# Designing a helical binder for chorismate lyase

This site on chorismate lyase from a Gammaproteobacteria bacterium poses a mixed chemical problem: nonpolar helix faces lie beside charged side chains, polar loops and an exposed strand. A binder has to cover the greasy surface while supplying partners for the polar groups it buries. All structures and binding effects here, however plausible, are computed rather than measured.

Target sequence: MIKNNVKILRKLTEKRKLDRSCSSVEESLPPFLRAVLLADGTVTSLISAFMGEEIDVLTVEQSFIKMPEELSFLELEKDANAFVRKVNLIGRTTNKQYAYAESLLNPAFIEEDLFRALTNEGVGMGAVLRNKAQGSYREIINIDDTSTKIAERTYAVYLNGRPCILITEAFTIDNF

Starting binder: SKAERMMAFIMLYGRQIEAQAEAYEAMKENGASFEDYPGGSFASEAQIQEMYSILDELLDMFEEFMEEEEAQ

Predicted complex (target, then binder):
Amino acid sequence: MIKNNVKILRKLTEKRKLDRSCSSVEESLPPFLRAVLLADGTVTSLISAFMGEEIDVLTVEQSFIKMPEELSFLELEKDANAFVRKVNLIGRTTNKQYAYAESLLNPAFIEEDLFRALTNEGVGMGAVLRNKAQGSYREIINIDDTSTKIAERTYAVYLNGRPCILITEAFTIDNF
Amino acid sequence: SKAERMMAFIMLYGRQIEAQAEAYEAMKENGASFEDYPGGSFASEAQIQEMYSILDELLDMFEEFMEEEEAQ
């Protein structure tokens, strides 16, 4: 099985010729972290597979806020209602912090049932989107991995062609 | 085992890349914008190529790990 999997994966990479001049991720970062920074799926699943432990999504804070300033990208005017979610991704066995995530949601463009699921404590938003929002899109907006301690990415989630969620994840480099 | 965890991660990552590449090619073939396509995450062509380059590197590391295990 393992030998066949390597053979299959090598065929995939041959089909997609590599252009190393287009690197957006610092090459000095741990290879598995570089993979996570560009991943489109649930980062908790990737981290769990690599580290061999369950990942807990621990809520630091989540609440409605009034926007202090306009954020036109999400169509949020000053004083509009938005929802903020801050979580730590912690290894259940090791208690290592793998990531800290901040999410900003515009509830005006998110269906109520989906919004309730996305804000359910203890559950990663990536898993909810995969299971309940099959037509959602994600787009990486920025990667800031110049720090020696934190590698950060920001991505947007589009629902029905509209950017509704902005997520920033800060990964603890030393734990990868 | 560590080898099994490394391969599980690599397989999961490879499946995610393939889904993004298929979505990207479908968008280009139909001439529609990214927002018009249902499903999946979207990455630029350059990001997709970078993900494949990282996959190749992960496979190199895995094979080196397996060679060291056999040498002991």

The 72-residue binder has two helices joined by a loop. Each variant makes substitutions in the best binder so far, called the reference, and is compared with it.

## 1. Both helices and the loop

With leucine 12 to methionine, phenylalanine 34 to proline, glycine 39 to valine and leucine 58 to methionine, predicted engagement with the target fades. Met12 still covers target Ser45 and Leu46, but the loop loses its hold on target Tyr137, and Met58 shifts from target Pro31 and Phe32 to Ala35. No single cause can be separated out, and the start remains the reference.

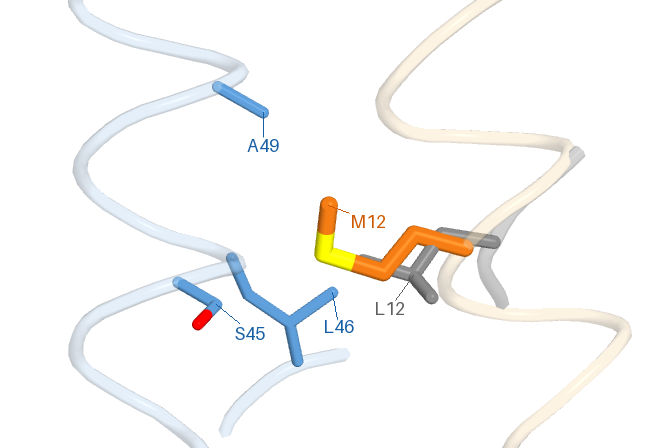
Leucine 12 to methionine beside target Ser45, Leu46 and Ala49, with the old side chain gray, the new one orange and target residues blue. The close-ups each come from a single predicted structure, whose polar contacts are dashed; the text counts only contacts that most of the models share.

## 2. Polar substitutions in the helices

Due to arginine 5 to serine, leucine 12 to lysine, glutamate 50 to aspartate and isoleucine 54 to threonine, the modelled interaction is undermined. Lys12 gives up packing on target Ser45 and Leu46 and brings a positive charge near target Arg130. The shorter Asp50 keeps hydrogen bonds to the target loop but no longer reaches Leu38. These costs may outweigh Thr54's new hydrogen bond to target Arg34.

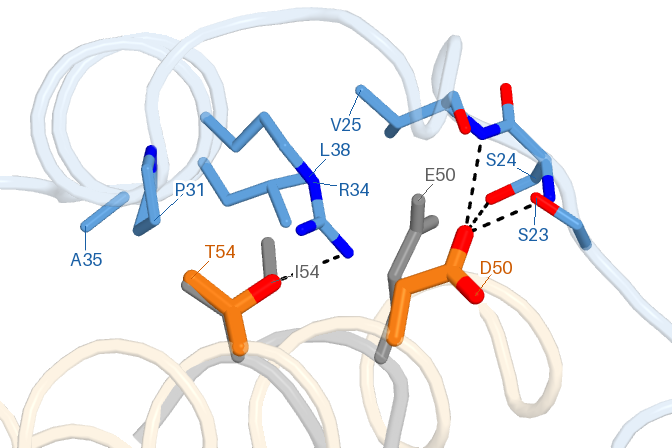
Glutamate 50 to aspartate and isoleucine 54 to threonine, with target Ser23, Ser24, Arg34 and Leu38.

## 3. Position 9

Here, phenylalanine 9 to isoleucine renders the binder less sticky in the prediction. The first-helix ring spans target Phe32, Ala35, Val36, Leu46 and Phe50, whereas isoleucine reaches only Ala49 and Phe50. This pocket appears to need a broad side chain as well as a nonpolar one.

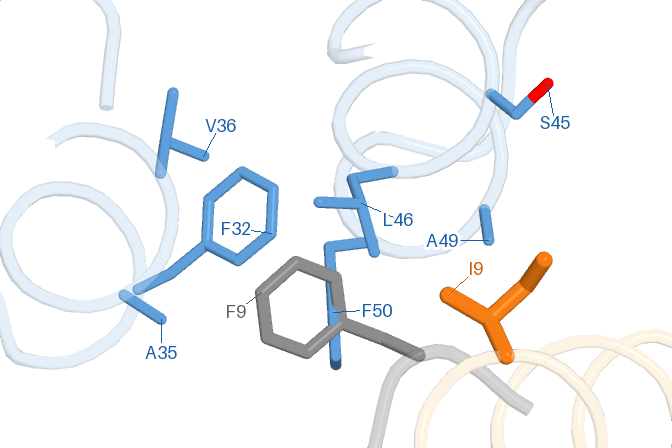
Phenylalanine 9 to isoleucine among target Phe32, Val36, Leu46 and Phe50.

## 4. Positions 13, 20, 47 and 58

Tyrosine 13 to phenylalanine, glutamine 20 to leucine, glutamine 47 to arginine and leucine 58 to methionine together give a tighter predicted binder, which becomes the reference. Gln47, on the second helix, only grazes target Ile140. Arg47 packs against target Leu38 and Ile140, hydrogen-bonds to the Leu38 and Ala39 backbone, and pairs with Asp40. It plausibly drives the gain despite the nearby charge of target Arg153, though it is not isolated. The other substitutions largely preserve existing contacts.

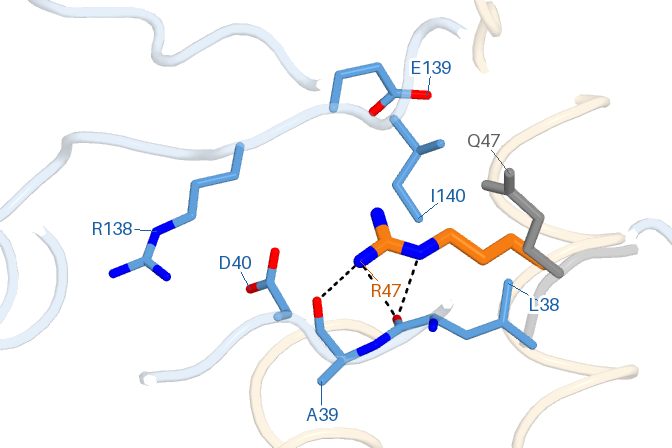
Glutamine 47 to arginine beside target Leu38, Ala39, Asp40 and Ile140.

## 5. The first helix and position 34

My read on arginine 5 to leucine, phenylalanine 9 to leucine, alanine 21 to aspartate and phenylalanine 34 to tyrosine: a large predicted loss in affinity. The variant finds no reliable placement on the target, so its contacts cannot be read. Removing the Phe9 ring is a reasonable suspect, given variant 3.

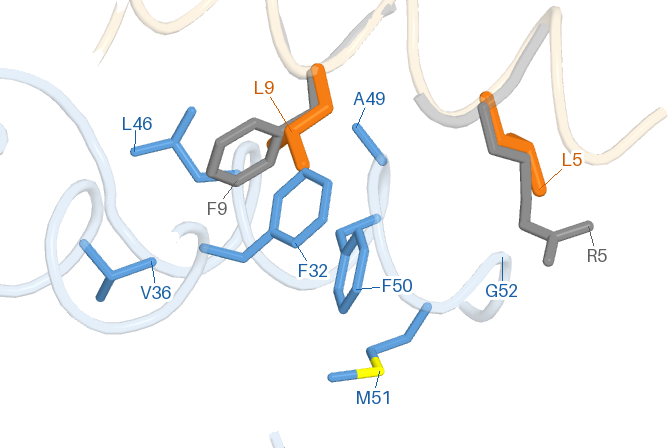
Phenylalanine 9 to leucine and arginine 5 to leucine, overlaid on the reference pose near target Phe32, Leu46 and Phe50.

## 6. The loop and second helix

With tyrosine 37 to valine, arginine 47 to methionine, serine 53 to glutamine and aspartate 60 to proline, computed engagement fades. Met47 keeps the packing on target Leu38 and Ile140 but loses arginine's polar bonds, and Val37 leaves target Tyr158. Binder positions 56 and 60 both lose salt bridges to target Arg10, perhaps partly because proline distorts the helix.

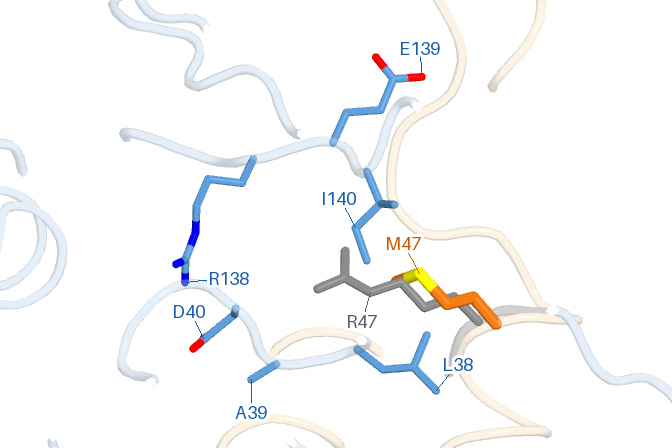
Arginine 47 to methionine beside target Leu38, Asp40 and Ile140.

## 7. Positions 12, 54, 57 and 59

Due to leucine 12 to tyrosine, isoleucine 54 to lysine, glutamate 57 to glutamine and leucine 59 to histidine, the predicted interaction is severely undermined. No dependable pose emerges. In the reference, Ile54 packs on target Arg34 and Ala35, Glu57 pairs with Arg34, and Leu59 covers target Val6, Leu9 and Arg10. Putting lysine beside Arg34 while neutralizing its partner could be costly, as could burying histidine.

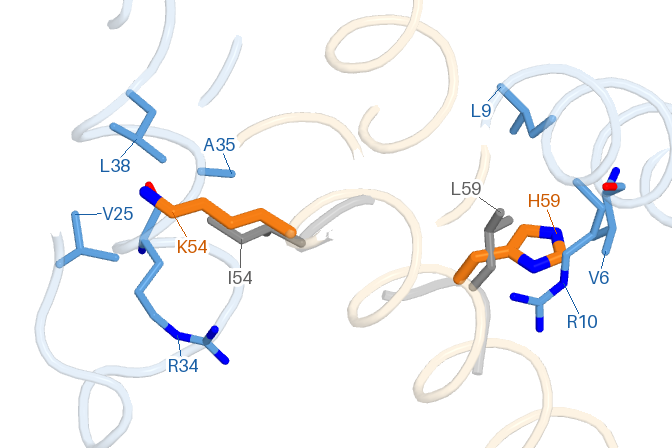
Isoleucine 54 to lysine and leucine 59 to histidine, overlaid on the reference pose near target Val6, Leu9, Arg10 and Arg34.

## 8. Position 44

In the model, serine 44 to threonine leaves the binder about as sticky as before. The loop loses a hydrogen bond to target Glu139, while binder Tyr37 and Pro38 gain packing on target Tyr137 and Tyr158. The changes may cancel, and serine stays.

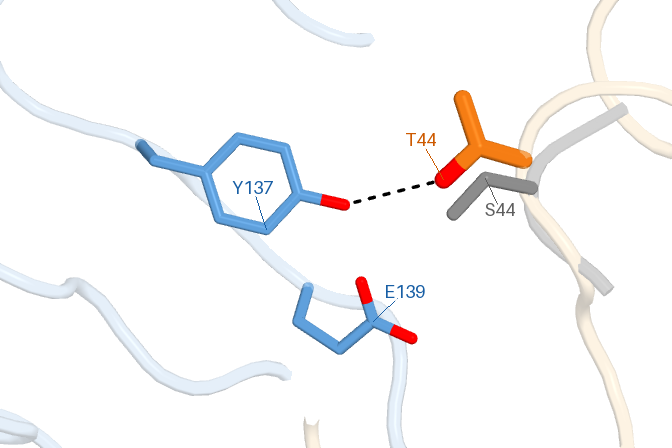
Serine 44 to threonine near target Tyr137 and Glu139.

## 9. Position 42

Phenylalanine 42 to valine gives a tighter predicted binder and the new reference. In the preceding reference, the ring has no lasting target contact. Valine packs on target Tyr137 and Glu139, its backbone pairs with that of Arg138, and binder Ser41 also bonds to the Arg138 backbone. Valine favors extended conformations, which may help the loop lie along this strand.

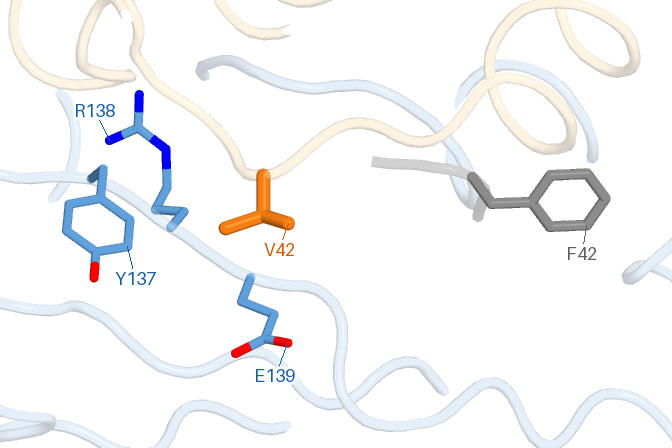
Phenylalanine 42 to valine, with the old binder overlaid on the new pose beside target Tyr137, Arg138 and Glu139.

## 10. Positions 34, 49, 61 and 62

My read on phenylalanine 34 to proline, glutamine 49 to asparagine, methionine 61 to glutamate and phenylalanine 62 to valine: a predicted gain in affinity. All four carry forward. Pro34 keeps contact with target Tyr137, unlike in variant 1, and Asn49 trades packing on target Leu18 for a hydrogen bond to Asp19. Glu61 still meets target Pro31. The smaller Val62 withdraws from target Ile2 and Val6, and binder Met7 now packs on both. Credit cannot be divided among them.

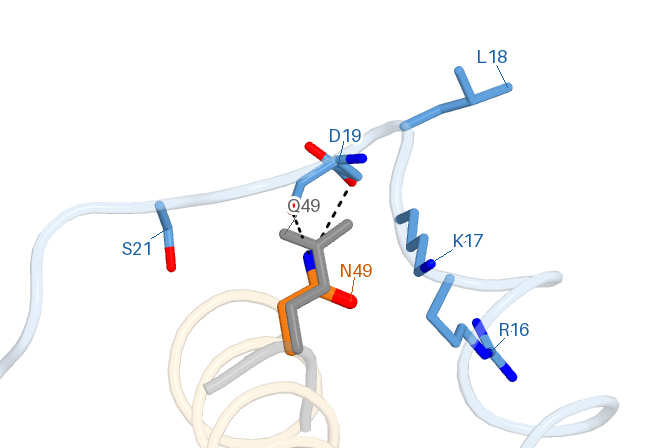
Glutamine 49 to asparagine near target Leu18 and Asp19.

## 11. Positions 13, 45, 57 and 63

With phenylalanine 13 to leucine, glutamate 45 to proline, glutamate 57 to leucine and glutamate 63 to tyrosine, predicted engagement fades sharply. Leu13 still meets target Ala35, but Leu57 and Tyr63 forfeit salt bridges to target Arg34 and Arg10. The binder's first helix also loses packing on target Phe32 and Val36. Lost charge pairing and looser packing probably both contribute.

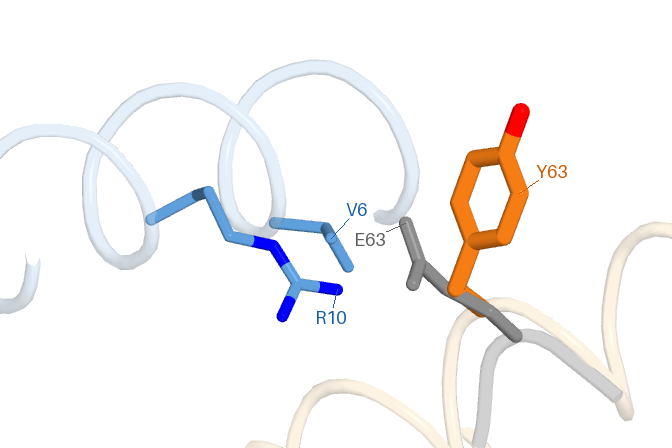
Glutamate 63 to tyrosine beside target Val6 and Arg10.

## 12. Position 51

Due to methionine 51 to glutamine, the computed interaction is undermined. Glutamine still packs on target Leu38 and adds a hydrogen bond to its backbone, but binder Arg47 loses its own bond there. The variant seems merely to swap donors while making a packing position more polar.

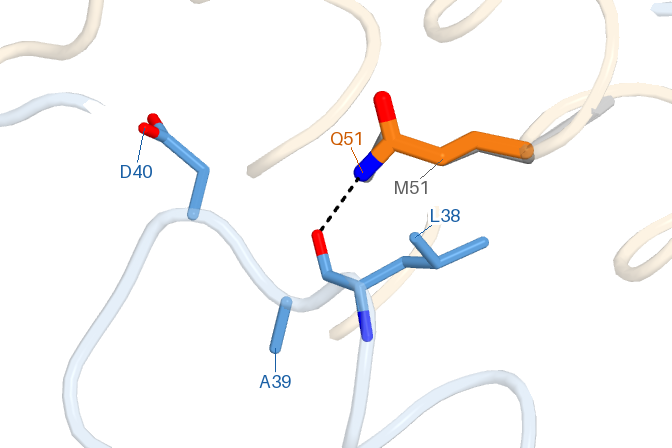
Methionine 51 to glutamine beside target Leu38, Ala39 and Asp40.

## 13. Positions 3, 35, 47 and 65

Together, alanine 3 to methionine, glutamate 35 to glycine, arginine 47 to glutamate and phenylalanine 65 to methionine render the modelled binder less sticky. Gly35 loses packing on target Tyr137 and a hydrogen bond to the Gly161 backbone. Glu47 lets go of target Leu38 and Ile140, and cannot donate arginine's hydrogen bond. Met3's new contact with target Ile2 apparently does not compensate.

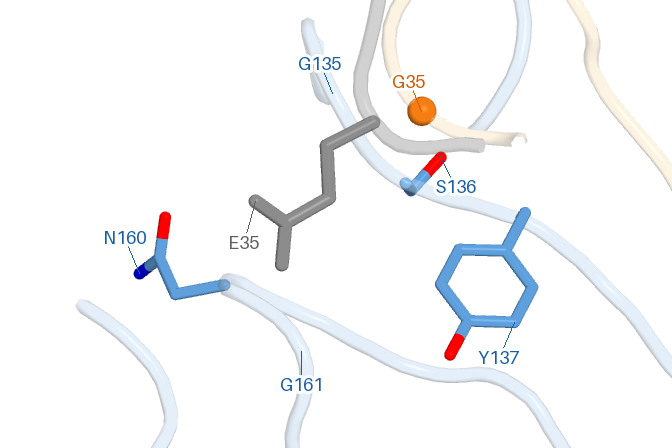
Glutamate 35 to glycine near target Tyr137 and Gly161.

## 14. Positions 4, 11, 53 and 62

Glutamate 4 to lysine, methionine 11 to glutamine, serine 53 to alanine and valine 62 to proline give a looser predicted binder. Only Met11 makes substantial contact beforehand, on target Asn5 and Leu9, and glutamine loses it. Proline may also disturb the second helix.

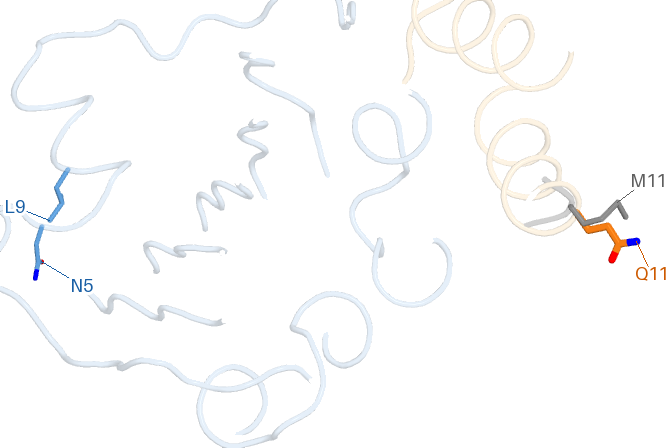
Methionine 11 to glutamine beside target Asn5 and Leu9.

## 15. Position 49

My read on asparagine 49 to methionine: no real difference in predicted affinity. Methionine drops the hydrogen bond to target Asp19 and only brushes Arg16, Lys17 and Leu18. That bond therefore seems a minor part of variant 10's gain. Asparagine stays.

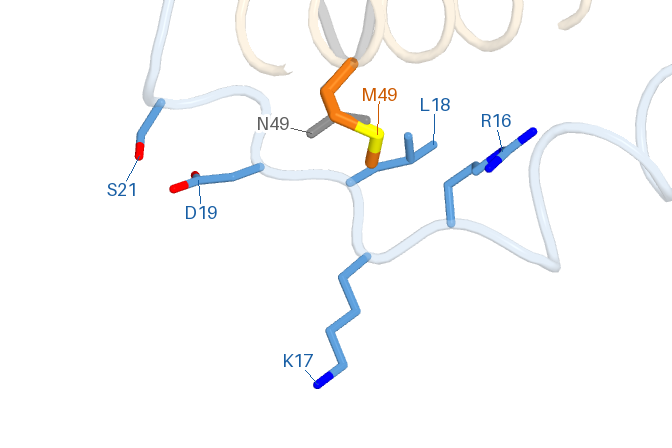
Asparagine 49 to methionine near target Arg16, Lys17, Leu18 and Asp19.

## 16. Along the second helix

With alanine 46 to glutamate, arginine 47 to glutamine, glutamate 50 to alanine and glutamate 61 to leucine, modelled engagement fades markedly. Ala50 cannot reproduce glutamate's hydrogen bonds to target Ser23, Ser24 and the Val25 backbone, and Gln47 scarcely reaches target Leu38 or Ile140. Losing two neighboring polar anchors is the likeliest explanation, since Leu61 still packs on target Pro31.

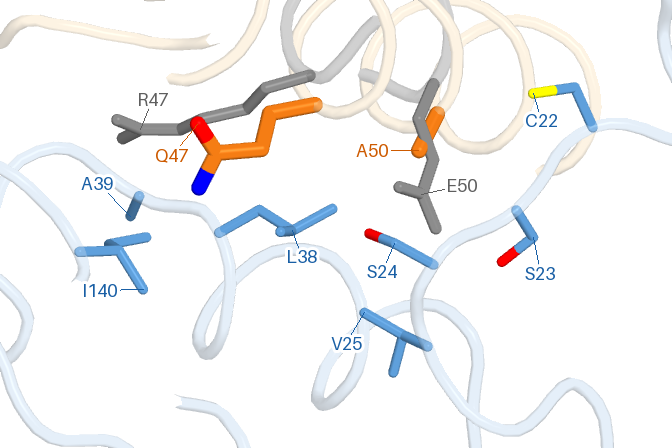
Glutamate 50 to alanine and arginine 47 to glutamine, with target Ser23, Ser24, Val25, Leu38 and Ile140.

## 17. Positions 8, 10, 58 and 61

Due to alanine 8 to arginine, isoleucine 10 to leucine, methionine 58 to phenylalanine and glutamate 61 to phenylalanine, the predicted interaction is undermined. Both rings pack on target Pro31, but position 58 loses target Ala35, and binder Met6 and Leu10 no longer pack on target Phe32. The added bulk may crowd out the first helix.

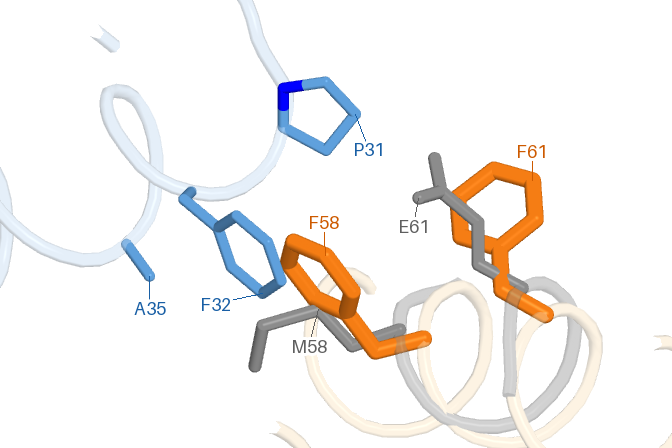
Methionine 58 to phenylalanine and glutamate 61 to phenylalanine beside target Pro31, Phe32 and Ala35.

## 18. Position 3

On its own, alanine 3 to glutamine renders the binder less sticky in the prediction. Either side chain only skims target Ile2. Binder Ile10 and Glu61 lose packing on target Phe32 and Pro31, but the local contacts do not explain why.

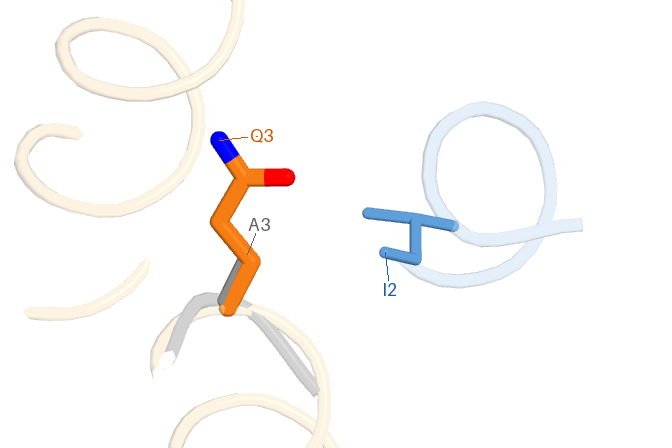
Alanine 3 to glutamine near target Ile2.

## What the predictions favor

The best design is variant 10, which includes the substitutions of variants 4 and 9. It has a confidently modelled interface and is predicted to bind far better than the start.

Final binder: SKAERMMAFIMLFGRQIEALAEAYEAMKENGASPEDYPGGSVASEARINEMYSILDEMLDEVEEFMEEEEAQ

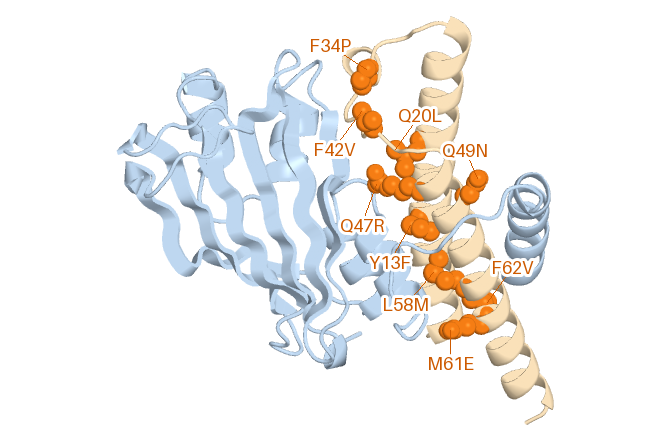
The final complex, with the target pale blue, the binder pale orange and side chains that differ from the start as orange spheres.

The predictions favor a nonpolar core, with the binder's Phe9 ring between target Phe32 and Phe50 and Met51 on target Leu38. Binder Met11, Leu12, Ile54, Met58 and Leu59 extend that packing. In the loop, valine suits position 42, where the backbone pairs with target Arg138.

Around the core, they favor arginine at binder position 47, reaching the target's Leu38 backbone, and glutamate at 50, bonding to the target's Ser23 to Val25 loop. Binder Glu57 faces target Arg34, while Asp56, Asp60 and Glu63 surround target Arg10. Support for these comes from combined substitutions, so their individual weights are uncertain. Binder positions 44 and 49 tolerate the replacements tried.

The predictions argue against shrinking Phe9, making the core polar, removing the acidic partners of the target's arginines, adding rings at both 58 and 61, or placing proline in the second helix.